Antibody Fv variants against a DUF5615 domain-containing protein

The target is a DUF5615 domain-containing protein from Actinomycetes: MRFLCDQNVDTDVAATLRELGHEAWTAAEAGLSDVVDDELTVYAYNRKAALITHDVEFSRRRSRAVVGQHIWLRCTELEAAELLRTHIDEVVSLLEHGRDVWMKVSKDGLTLSRRWV

The starting Fv and first reference, numbered sequentially along its heavy chain (HC) and light chain (LC), is: VH: QVQLQESGPGLVKPSETLSLTCTVSGGSPIKDEDFFGWIRQPPGKGLEWIGSILIGEFPDYNPSLKSRVTISVDTSKNQFSLKMNSMTAADTAVYYCARYRTEQLGPGITILFRYFEYWGQGTLVTVSS VL: QSALTQPPSVSGAPGQRVAISCTGSSANIDESNGVHWYQQLPRTAPKLLIYGNSNRASGVPDRFSGSQSGTSASLVITGLQPEDEADYFCQSEDITLDADVFGTGTKVTVL

Predicted structure:
């Protein structure tokens, strides 16, 4: 599965996803370090990548306007790679059938919202 | 059968703060990932969304009202609340609390829906001049 | 301000069909954004009627139906009954206003 990590996501997240057999890269690697949230969403959507972020305000806005696959890692930056490793099979399973899915990933579980297809 | 009941003053003076509470009963206690909102209706007019709260996370506010609205929760009392500062005559309305639909897809997996499955009876708040 | 426009009123005799439009924009109604409908009887709270364009809430008679096309949605009542006399509101999410939005409301009168 394809994942794009936001500028504030620890680089270990992309590395961990590659280790687990997924395509993963960062906004910096794509030359998108200074773009606004909406441009990042469109970029990820056009590359069929799930967008990963820690940003609360970005994630709040996306929860109302579910566009593409949005993953909010509700944890500290240092915890992100391990948290995602714990839940990645469930995350992939839930995203596999949805083009437009908003998801919160935390130690307590998964919360999602999706648009009608 | 979940039930919601608004409580608070029916009369507020201009410039003062409205404080309303919604008490949730008839189901399980308020828990993380429960999803609630506040909506108002001026007499003879339509509905306006004030804000929402995802329990355990964050409130979300109508940008037109955000500067003067606070939504909070007290899980020990099974209640969530609305405060609205700087009330004016234009804020005279029936105020509703409501619950969004949520669904468990499996252990620790919650899906949120953005429509209101349950509504309180509403409480009229009049802002006197 | 309302991003969703409804006719102020519609009427019909018992047994007839009435339709209520909800007109929006690409910011709030499209193929993938659900439109929801509420019935509000006089002096009562709104009650969920239709969700996700066309799904009836529990206990709602099948004479109520909903649909969506383009940037508009429609609620249809067939076999109109006196108890259907109420206000009806559509609702969706608006990505430009960053808000839940409700339609302007439609009073259904049974003649």
């Amino acid at each position: 599965m394809r994942f794009l990590c936001d500028q504030n996501v620890d680089t270990d997240v992309a590395a961990t996803l590659r280790e687990l057999g997924h395509e993963a890269w960062t906004a910096a690697e794509a030359g998108l370090s200074d773009v606004v949230d909406d441009e990042l969403t469109v970029y990820a959507y056009n590359r069929k990548a799930a967008l990963i972020t820690h940003d609360v305000e970005f994630s709040r806005r996306r929860s109302r306007a579910v566009v593409g696959q949005h993953i909010w890692l509700r944890c500290t930056e240092l915890e992100a790679a391990e948290l995602l490793r714990t839940h990645i099979d469930e995350v992939v399973s839930l995203l596999e059938h949805g083009r437009d899915v908003w998801m919160k990933v935390s130690k307590d579980g998964l919360t999602l919202s999706r648009r009608w297809v | 059968q979940v039930q919601l009941q608004e409580s608070g003053p029916g009369l507020v003076k201009p410039s003062e703060t409205l404080s309303l509470t919604c008490t949730v009963s008839g189901g399980s206690p308020i828990k993380d990932e429960d999803f609630f909102g506040w909506i108002r209706q001026p007499p003879g007019k339509g509905l306006e969304w004030i804000g929402s709260i995802l329990i355990g996370e964050f409130p979300d506010y109508n940008p037109s009202l955000k500067s003067r609205v606070t939504i909070s929760v007290d899980t020990s009392k099974n209640q969530f609340s609305l405060k609205m500062n700087s009330m004016t005559a234009a804020d005279t309305a029936v105020y509703y609390c409501a619950r969004y639909r949520t669904e468990q897809l499996g252990p620790g997996i919650t899906i949120l829906f953005r429509y209101f499955e349950y509504w309180g009876q509403g409480t009229l708040v009049t802002v006197s001049s | 301000q309302s991003a969703l426009t409804q006719p102020p009123s519609v009427s019909g005799a018992p047994g007839q069909r009435v339709a209520i439009s909800c007109t929006g924009s690409s910011a709030n109604i499209d193929e993938s954004n659900g439109v929801h409908w509420y019935q509000q009887l006089p002096r009562t709270a709104p009650k969920l009627l239709i969700y996700g364009n066309s799904n009836r809430a529990s206990g709602v008679p099948d004479r109520f139906s909903g649909s969506q096309s383009g940037t508009s949605a429609s609620l249809v009542i067939t076999g109109l009954q006196p108890e259907d006399e109420a206000d009806y509101f559509c609702q969706s999410e608006d990505i430009t206003l960053d808000a839940d939005v409700f339609g302007t409301g439609t009073k259904v009168t049974v003649l």

All structures and effects on binding here are computed from a prediction model's assessment of the interface, not measured.

The first variant changes HC glycine 108 to tyrosine and LC alanine 99 to aspartate, and predicted affinity is lower. HC Tyr108 keeps the glycine's backbone hydrogen bond with target Leu110, and LC residue 99 still only grazes target Arg64. Elsewhere, HC Ile109 gains packing against target Leu94, while LC Asp30 and Ser32 lose contacts with target Arg115 and Trp116. The changed residues' own contacts do not explain the drop.

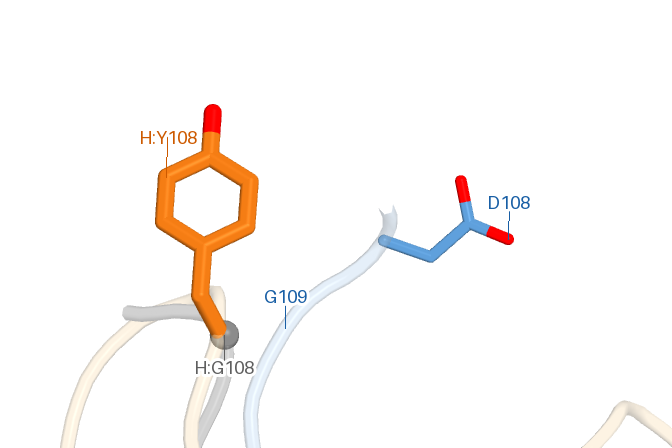
HC glycine 108 to tyrosine near target Asp108 and Gly109, with the old residue in gray, the new in orange and the target in blue. The close-ups each come from a single predicted structure, whose polar contacts are dashed; the description keeps to bonds found in a majority of the models.

Changing LC glutamate 93 to threonine and LC aspartate 98 to asparagine lowers predicted affinity. In the reference, both acids form salt bridges with target Arg64, and LC Asp98 also pairs with target Arg60. The neutral replacements rest against Arg64 without those bridges. Losing negative charge beside this arginine-rich helix is the likely cost, though the two positions need not matter equally.

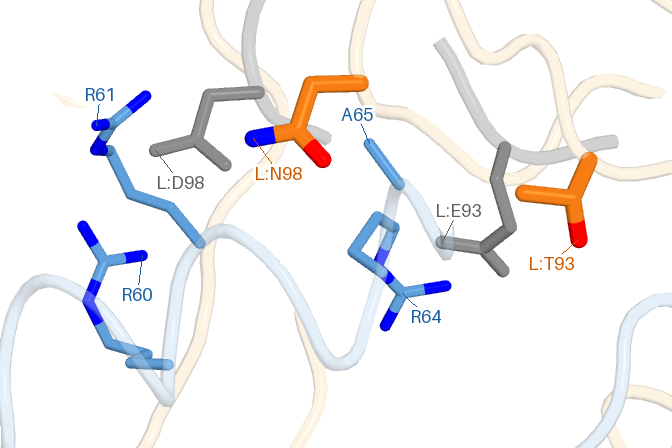
LC glutamate 93 to threonine and LC aspartate 98 to asparagine, with target Arg60, Arg61, Arg64 and Ala65.

With HC phenylalanine 58 to isoleucine and LC glutamate 93 to tyrosine, predicted affinity is about the same, and neither change is kept. HC Ile58 loses the ring's contact with target Trp72 but stays against target Arg60, adding a backbone hydrogen bond to it. LC Tyr93 trades the salt bridge to target Arg64 for a hydrogen bond and extends its packing to target Ala65. Gains and losses may roughly cancel.

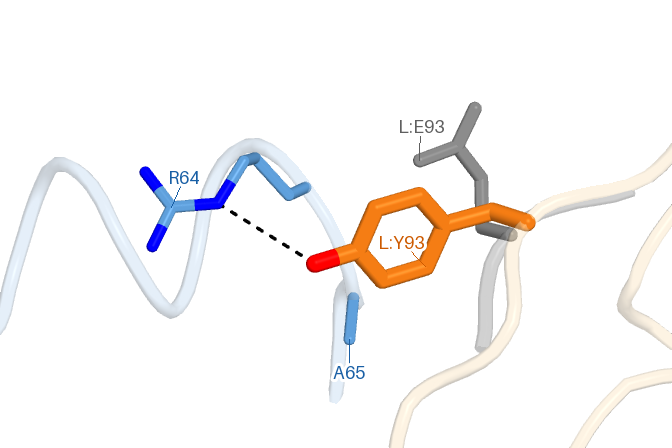
LC glutamate 93 to tyrosine beside target Arg64 and Ala65.

HC glutamate 57 to tyrosine, paired with LC alanine 99 to leucine, gives much lower predicted affinity. In the reference, HC Glu57 lies against target Trp72 and forms salt bridges with target Arg74 and Lys104, whereas LC Ala99 hardly reaches the target. The variant cannot be placed reliably, so its contacts are unknown. Removing an acid from between two basic residues is a plausible cause, but the leucine may contribute.

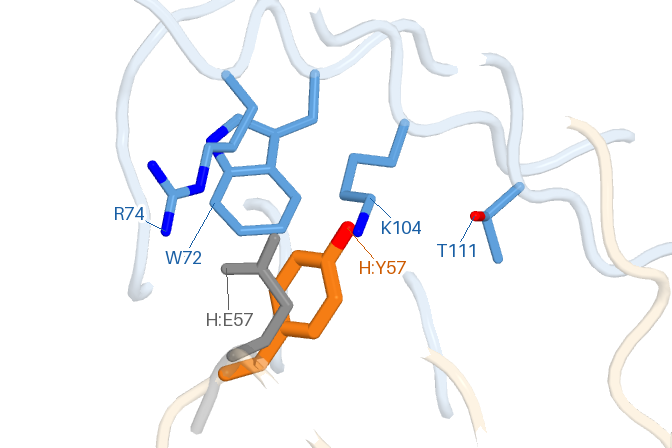
HC glutamate 57 to tyrosine, overlaid on the reference pose, with target Trp72, Arg74, Lys104 and Thr111.

The next variant changes HC threonine 110 to glutamate and HC isoleucine 111 to tryptophan, and its predicted affinity is lower. HC Glu110 retains the backbone hydrogen bonds to target Leu110 and Leu112, and HC Trp111 meets target Leu112 and Arg114 as the isoleucine does. These contacts do not account for the result. Both original residues are beta-branched, which may help CDR-H3 stay extended along the target strand.

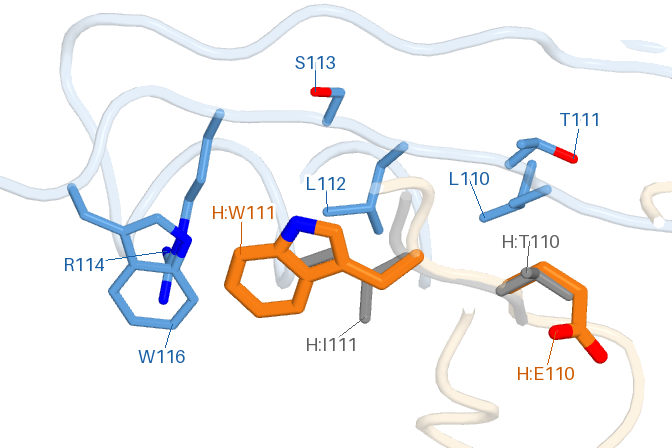
HC threonine 110 to glutamate and HC isoleucine 111 to tryptophan, with target Leu110 through Arg114 and Trp116.

For HC threonine 110 to proline with LC isoleucine 95 to proline, predicted affinity is far lower. No dependable bound arrangement emerges. In the reference, HC Thr110 pairs its backbone with target Leu110 and Leu112, and LC Ile95 sits against target Ala65. Proline has no amide hydrogen to donate, so it probably interrupts the strand pairing, and the LC proline may also distort CDR-L3.

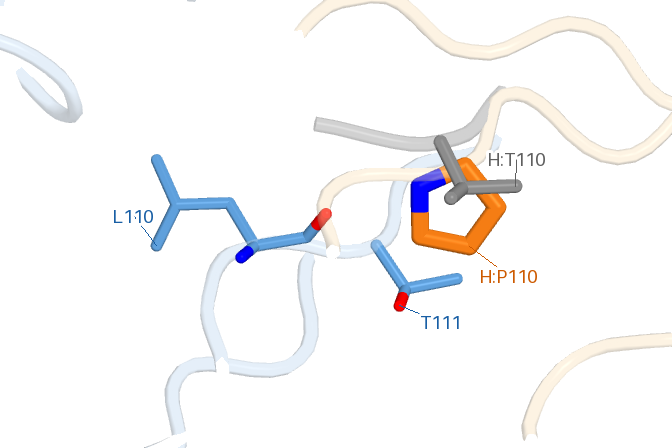
HC threonine 110 to proline, overlaid on the reference pose, with target Leu110 and Thr111.

Changing HC leucine 112 to glycine and LC alanine 99 to glutamine sharply lowers predicted affinity. In the reference, HC Leu112 leans on target Thr111 and bonds backbone to backbone with target Leu112, while LC Ala99 just brushes target Arg64. The variant's placement is too uncertain to read. Glycine would remove the packing and could loosen the loop, but every replacement of LC Ala99 also accompanies a drop, so the cause is unresolved.

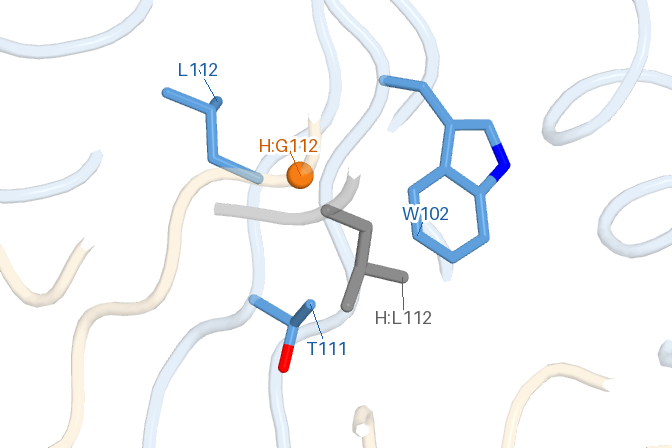
HC leucine 112 to glycine, with target Trp102, Thr111 and Leu112.

With HC arginine 114 to phenylalanine and LC aspartate 98 to glutamate, predicted affinity is higher, and this variant becomes the reference. HC Arg114 hydrogen-bonds to target Ser63 but puts a positive charge near target Arg64; the phenylalanine instead packs against that arginine. LC Glu98 exchanges the aspartate's salt bridges to target Arg60 and Arg64 for ones to Arg61 and Arg62, and HC Ser52 gains a hydrogen bond to target Arg64. Relief of repulsion and the longer acid's reach could each help.

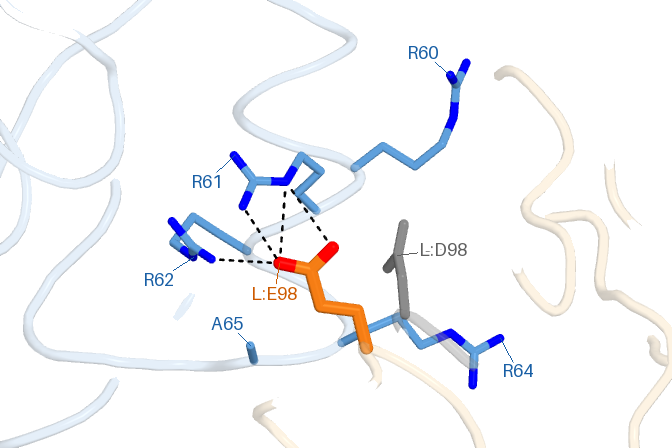
LC aspartate 98 to glutamate, with target Arg60, Arg61, Arg62, Arg64 and Ala65.

HC leucine 105 to valine and LC isoleucine 95 to tyrosine leave predicted affinity essentially unchanged, and the reference stands. HC Val105 gives up the leucine's marginal contacts with target Leu94, Leu112 and Arg114. LC Tyr95 sits against target Ala65 as before, and LC Ser32 adds a hydrogen bond to the backbone of target Trp116. Both changed positions seem to allow some variation in size.

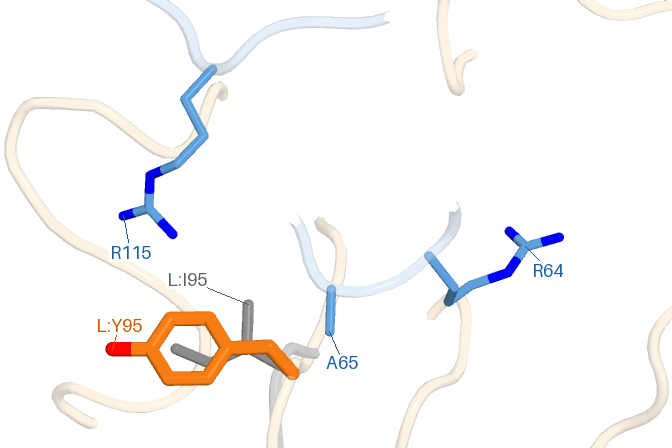
LC isoleucine 95 to tyrosine, with target Arg64, Ala65 and Arg115.

Changing HC glutamate 33 to aspartate and LC asparagine 33 to glutamine gives higher predicted affinity, and both changes join the reference. HC Asp33 keeps the salt bridge to target Lys104, along with the hydrogen bond and packing at target Thr111. LC Gln33 remains at the fringe of target Arg115 and Trp116, and HC Phe58 loses contact with target Val56. Nothing in these contacts clearly explains the gain.

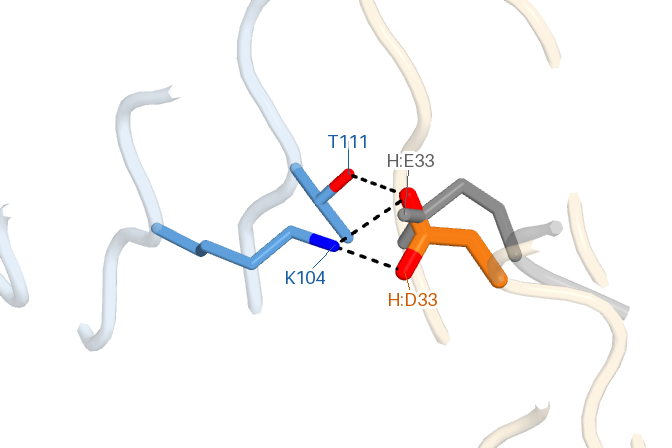
HC glutamate 33 to aspartate beside target Lys104 and Thr111.

A variant combining HC phenylalanine 114 to glutamate with LC glycine 52 to valine has lower predicted affinity. HC Glu114 leaves target Arg64 for salt bridges with target Arg61 and Arg62 and a hydrogen bond to Ser113. LC Val52 loses the glycine's faint contact with target Trp116. The Fv shifts, with HC Trp49 and Ser52 also letting go of target Arg64. The new salt bridges apparently do not make up for the disturbed fit.

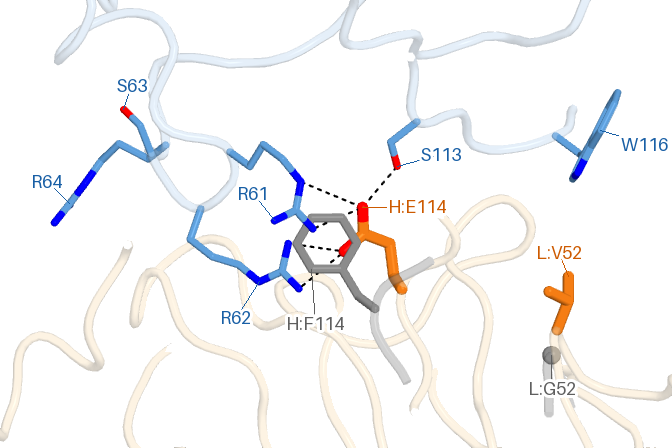
HC phenylalanine 114 to glutamate and LC glycine 52 to valine, with target Arg61 through Arg64, Ser113 and Trp116.

For HC phenylalanine 58 to leucine with LC aspartate 100 to glutamate, predicted affinity is much lower. HC Leu58 loses target Trp72 and only skims target Arg60, and HC Asp60 loses its salt bridge to that arginine. LC Glu100 still pairs with target Arg64 and now packs against it. Because the earlier HC Ile58 variant loses Trp72 at no net cost, the weakened hold on target Arg60 is a likelier explanation, though the longer LC acid may matter too.

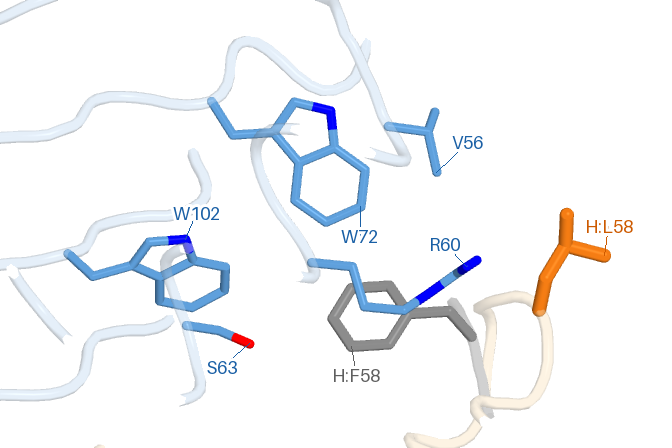
HC phenylalanine 58 to leucine, with target Val56, Arg60, Ser63, Trp72 and Trp102.

HC aspartate 33 to tyrosine, together with HC glycine 108 to tyrosine, makes predicted affinity far lower. HC Tyr33 touches and hydrogen-bonds to target Lys104, but the salt bridge and the contacts with target Thr111 are gone. HC Tyr108 keeps the backbone bond to target Leu110, while HC Gly56 loses its bond to target Arg74. The missing acid probably matters, although HC Tyr108 also appears in an earlier drop.

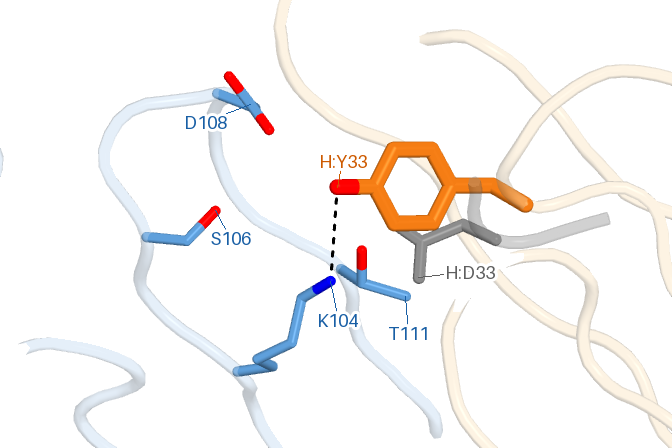
HC aspartate 33 to tyrosine, with target Lys104, Ser106, Asp108 and Thr111.

After LC aspartate 30 to glutamate and LC asparagine 53 to aspartate, predicted affinity holds about level, and neither change is carried forward. LC Glu30 has a backbone hydrogen bond to target Arg115 in place of the salt bridge, and LC Ser32 loses its contacts with target Arg115 and Trp116. LC residue 53 makes no consistent contact in either form. This edge of the interface appears fairly forgiving.

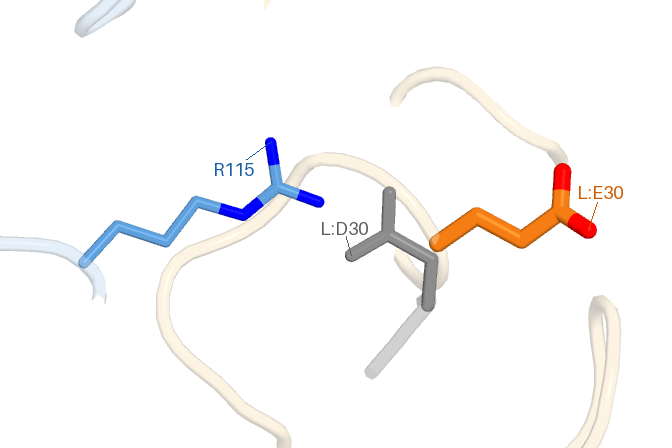
LC aspartate 30 to glutamate beside target Arg115.

With HC aspartate 60 to arginine and LC serine 32 to alanine, predicted affinity is much lower. HC Asp60 forms salt bridges with target Arg60 and Arg64, and its replacement puts a positive charge beside both. LC Ala32 lacks the serine's hydrogen bonds to target Arg115 and Trp116, and HC contacts with target Arg64 and Arg74 thin out. Repulsion is the likelier cause, since the previous variant tolerates losing the serine's contacts.

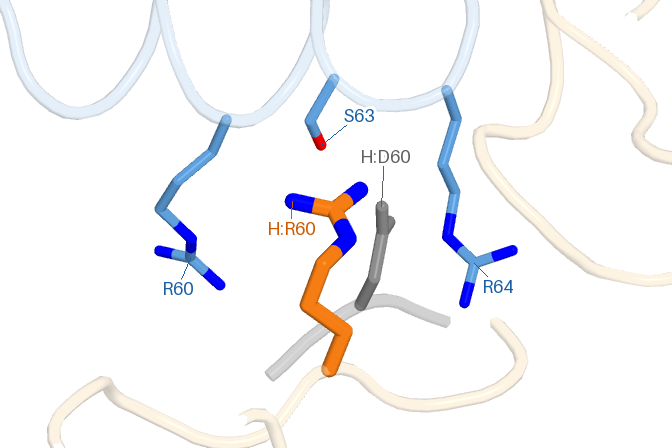
HC aspartate 60 to arginine, with target Arg60, Ser63 and Arg64.

Changing LC asparagine 55 to lysine and LC glutamate 98 to isoleucine yields lower predicted affinity. LC Ile98 still lies against target Arg61 and Arg64 but cannot form the salt bridges to Arg61 and Arg62. LC residue 55 scarcely meets target Trp116 either way. As with the earlier asparagine at LC position 98, the result suggests that packing does not substitute for charge there.

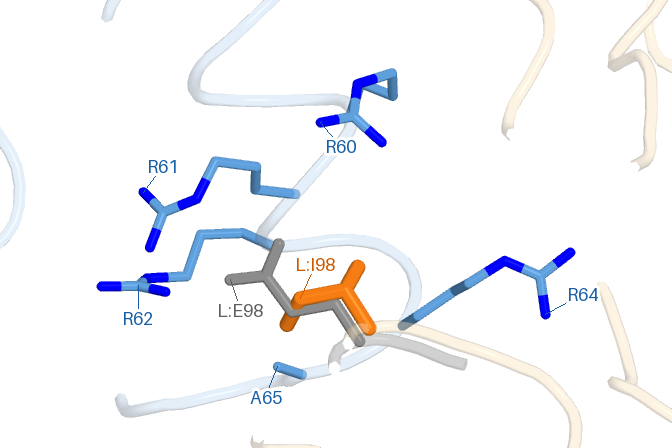
LC glutamate 98 to isoleucine, with target Arg60, Arg61, Arg62, Arg64 and Ala65.

The best design overall carries HC glutamate 33 to aspartate, HC arginine 114 to phenylalanine, LC asparagine 33 to glutamine and LC aspartate 98 to glutamate. Its predicted affinity is much higher than that of the starting Fv, and its interface is modelled with confidence. Its sequence is: VH: QVQLQESGPGLVKPSETLSLTCTVSGGSPIKDDDFFGWIRQPPGKGLEWIGSILIGEFPDYNPSLKSRVTISVDTSKNQFSLKMNSMTAADTAVYYCARYRTEQLGPGITILFFYFEYWGQGTLVTVSS VL: QSALTQPPSVSGAPGQRVAISCTGSSANIDESQGVHWYQQLPRTAPKLLIYGNSNRASGVPDRFSGSQSGTSASLVITGLQPEDEADYFCQSEDITLEADVFGTGTKVTVL

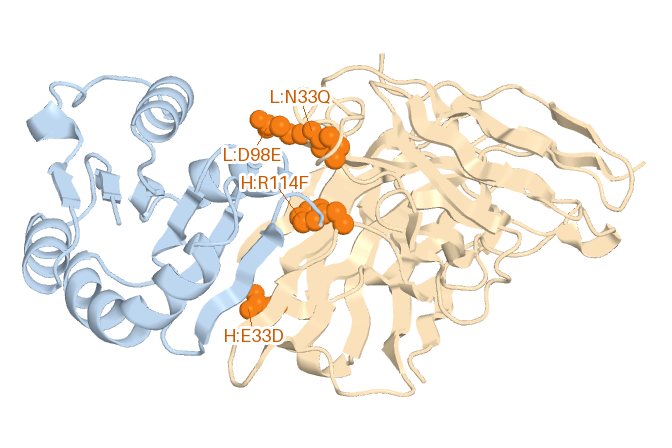
The whole final complex, with the target in pale blue, the Fv in pale orange and side chains that differ from the start as orange spheres.

Against this target, the predictions favor acids facing the arginine-rich helix: HC Asp60 for target Arg60 and Arg64, LC Glu98 for target Arg61 and Arg62, and LC Asp100 and Glu93 for target Arg64, though LC position 93 may also accept tyrosine. Aromatic side chains complete this patch, with HC Trp49 and Phe114 against target Arg64 and HC Phe58 against target Arg60 and Trp72. On the target's strands, the favored arrangement has HC Glu57 pairing with target Arg74 and Lys104, and HC Asp33 with target Lys104. HC Gly108 through Leu112 run along target Leu110 to Leu112, held by backbone hydrogen bonds, and fare best with their original side chains.

The predictions disfavor neutralizing the acids at HC 33, HC 57 or LC 98, putting positive charge near target Arg64, and placing either arginine or glutamate at HC 114. They also argue against proline, an added glycine or bulkier residues in the strand-pairing stretch of CDR-H3, against enlarging LC Ala99, and against combining HC Leu58 with LC Glu100. HC 105, LC 30 and LC 53 look more permissive. Because every variant carries two changes, these single-position preferences remain inferences.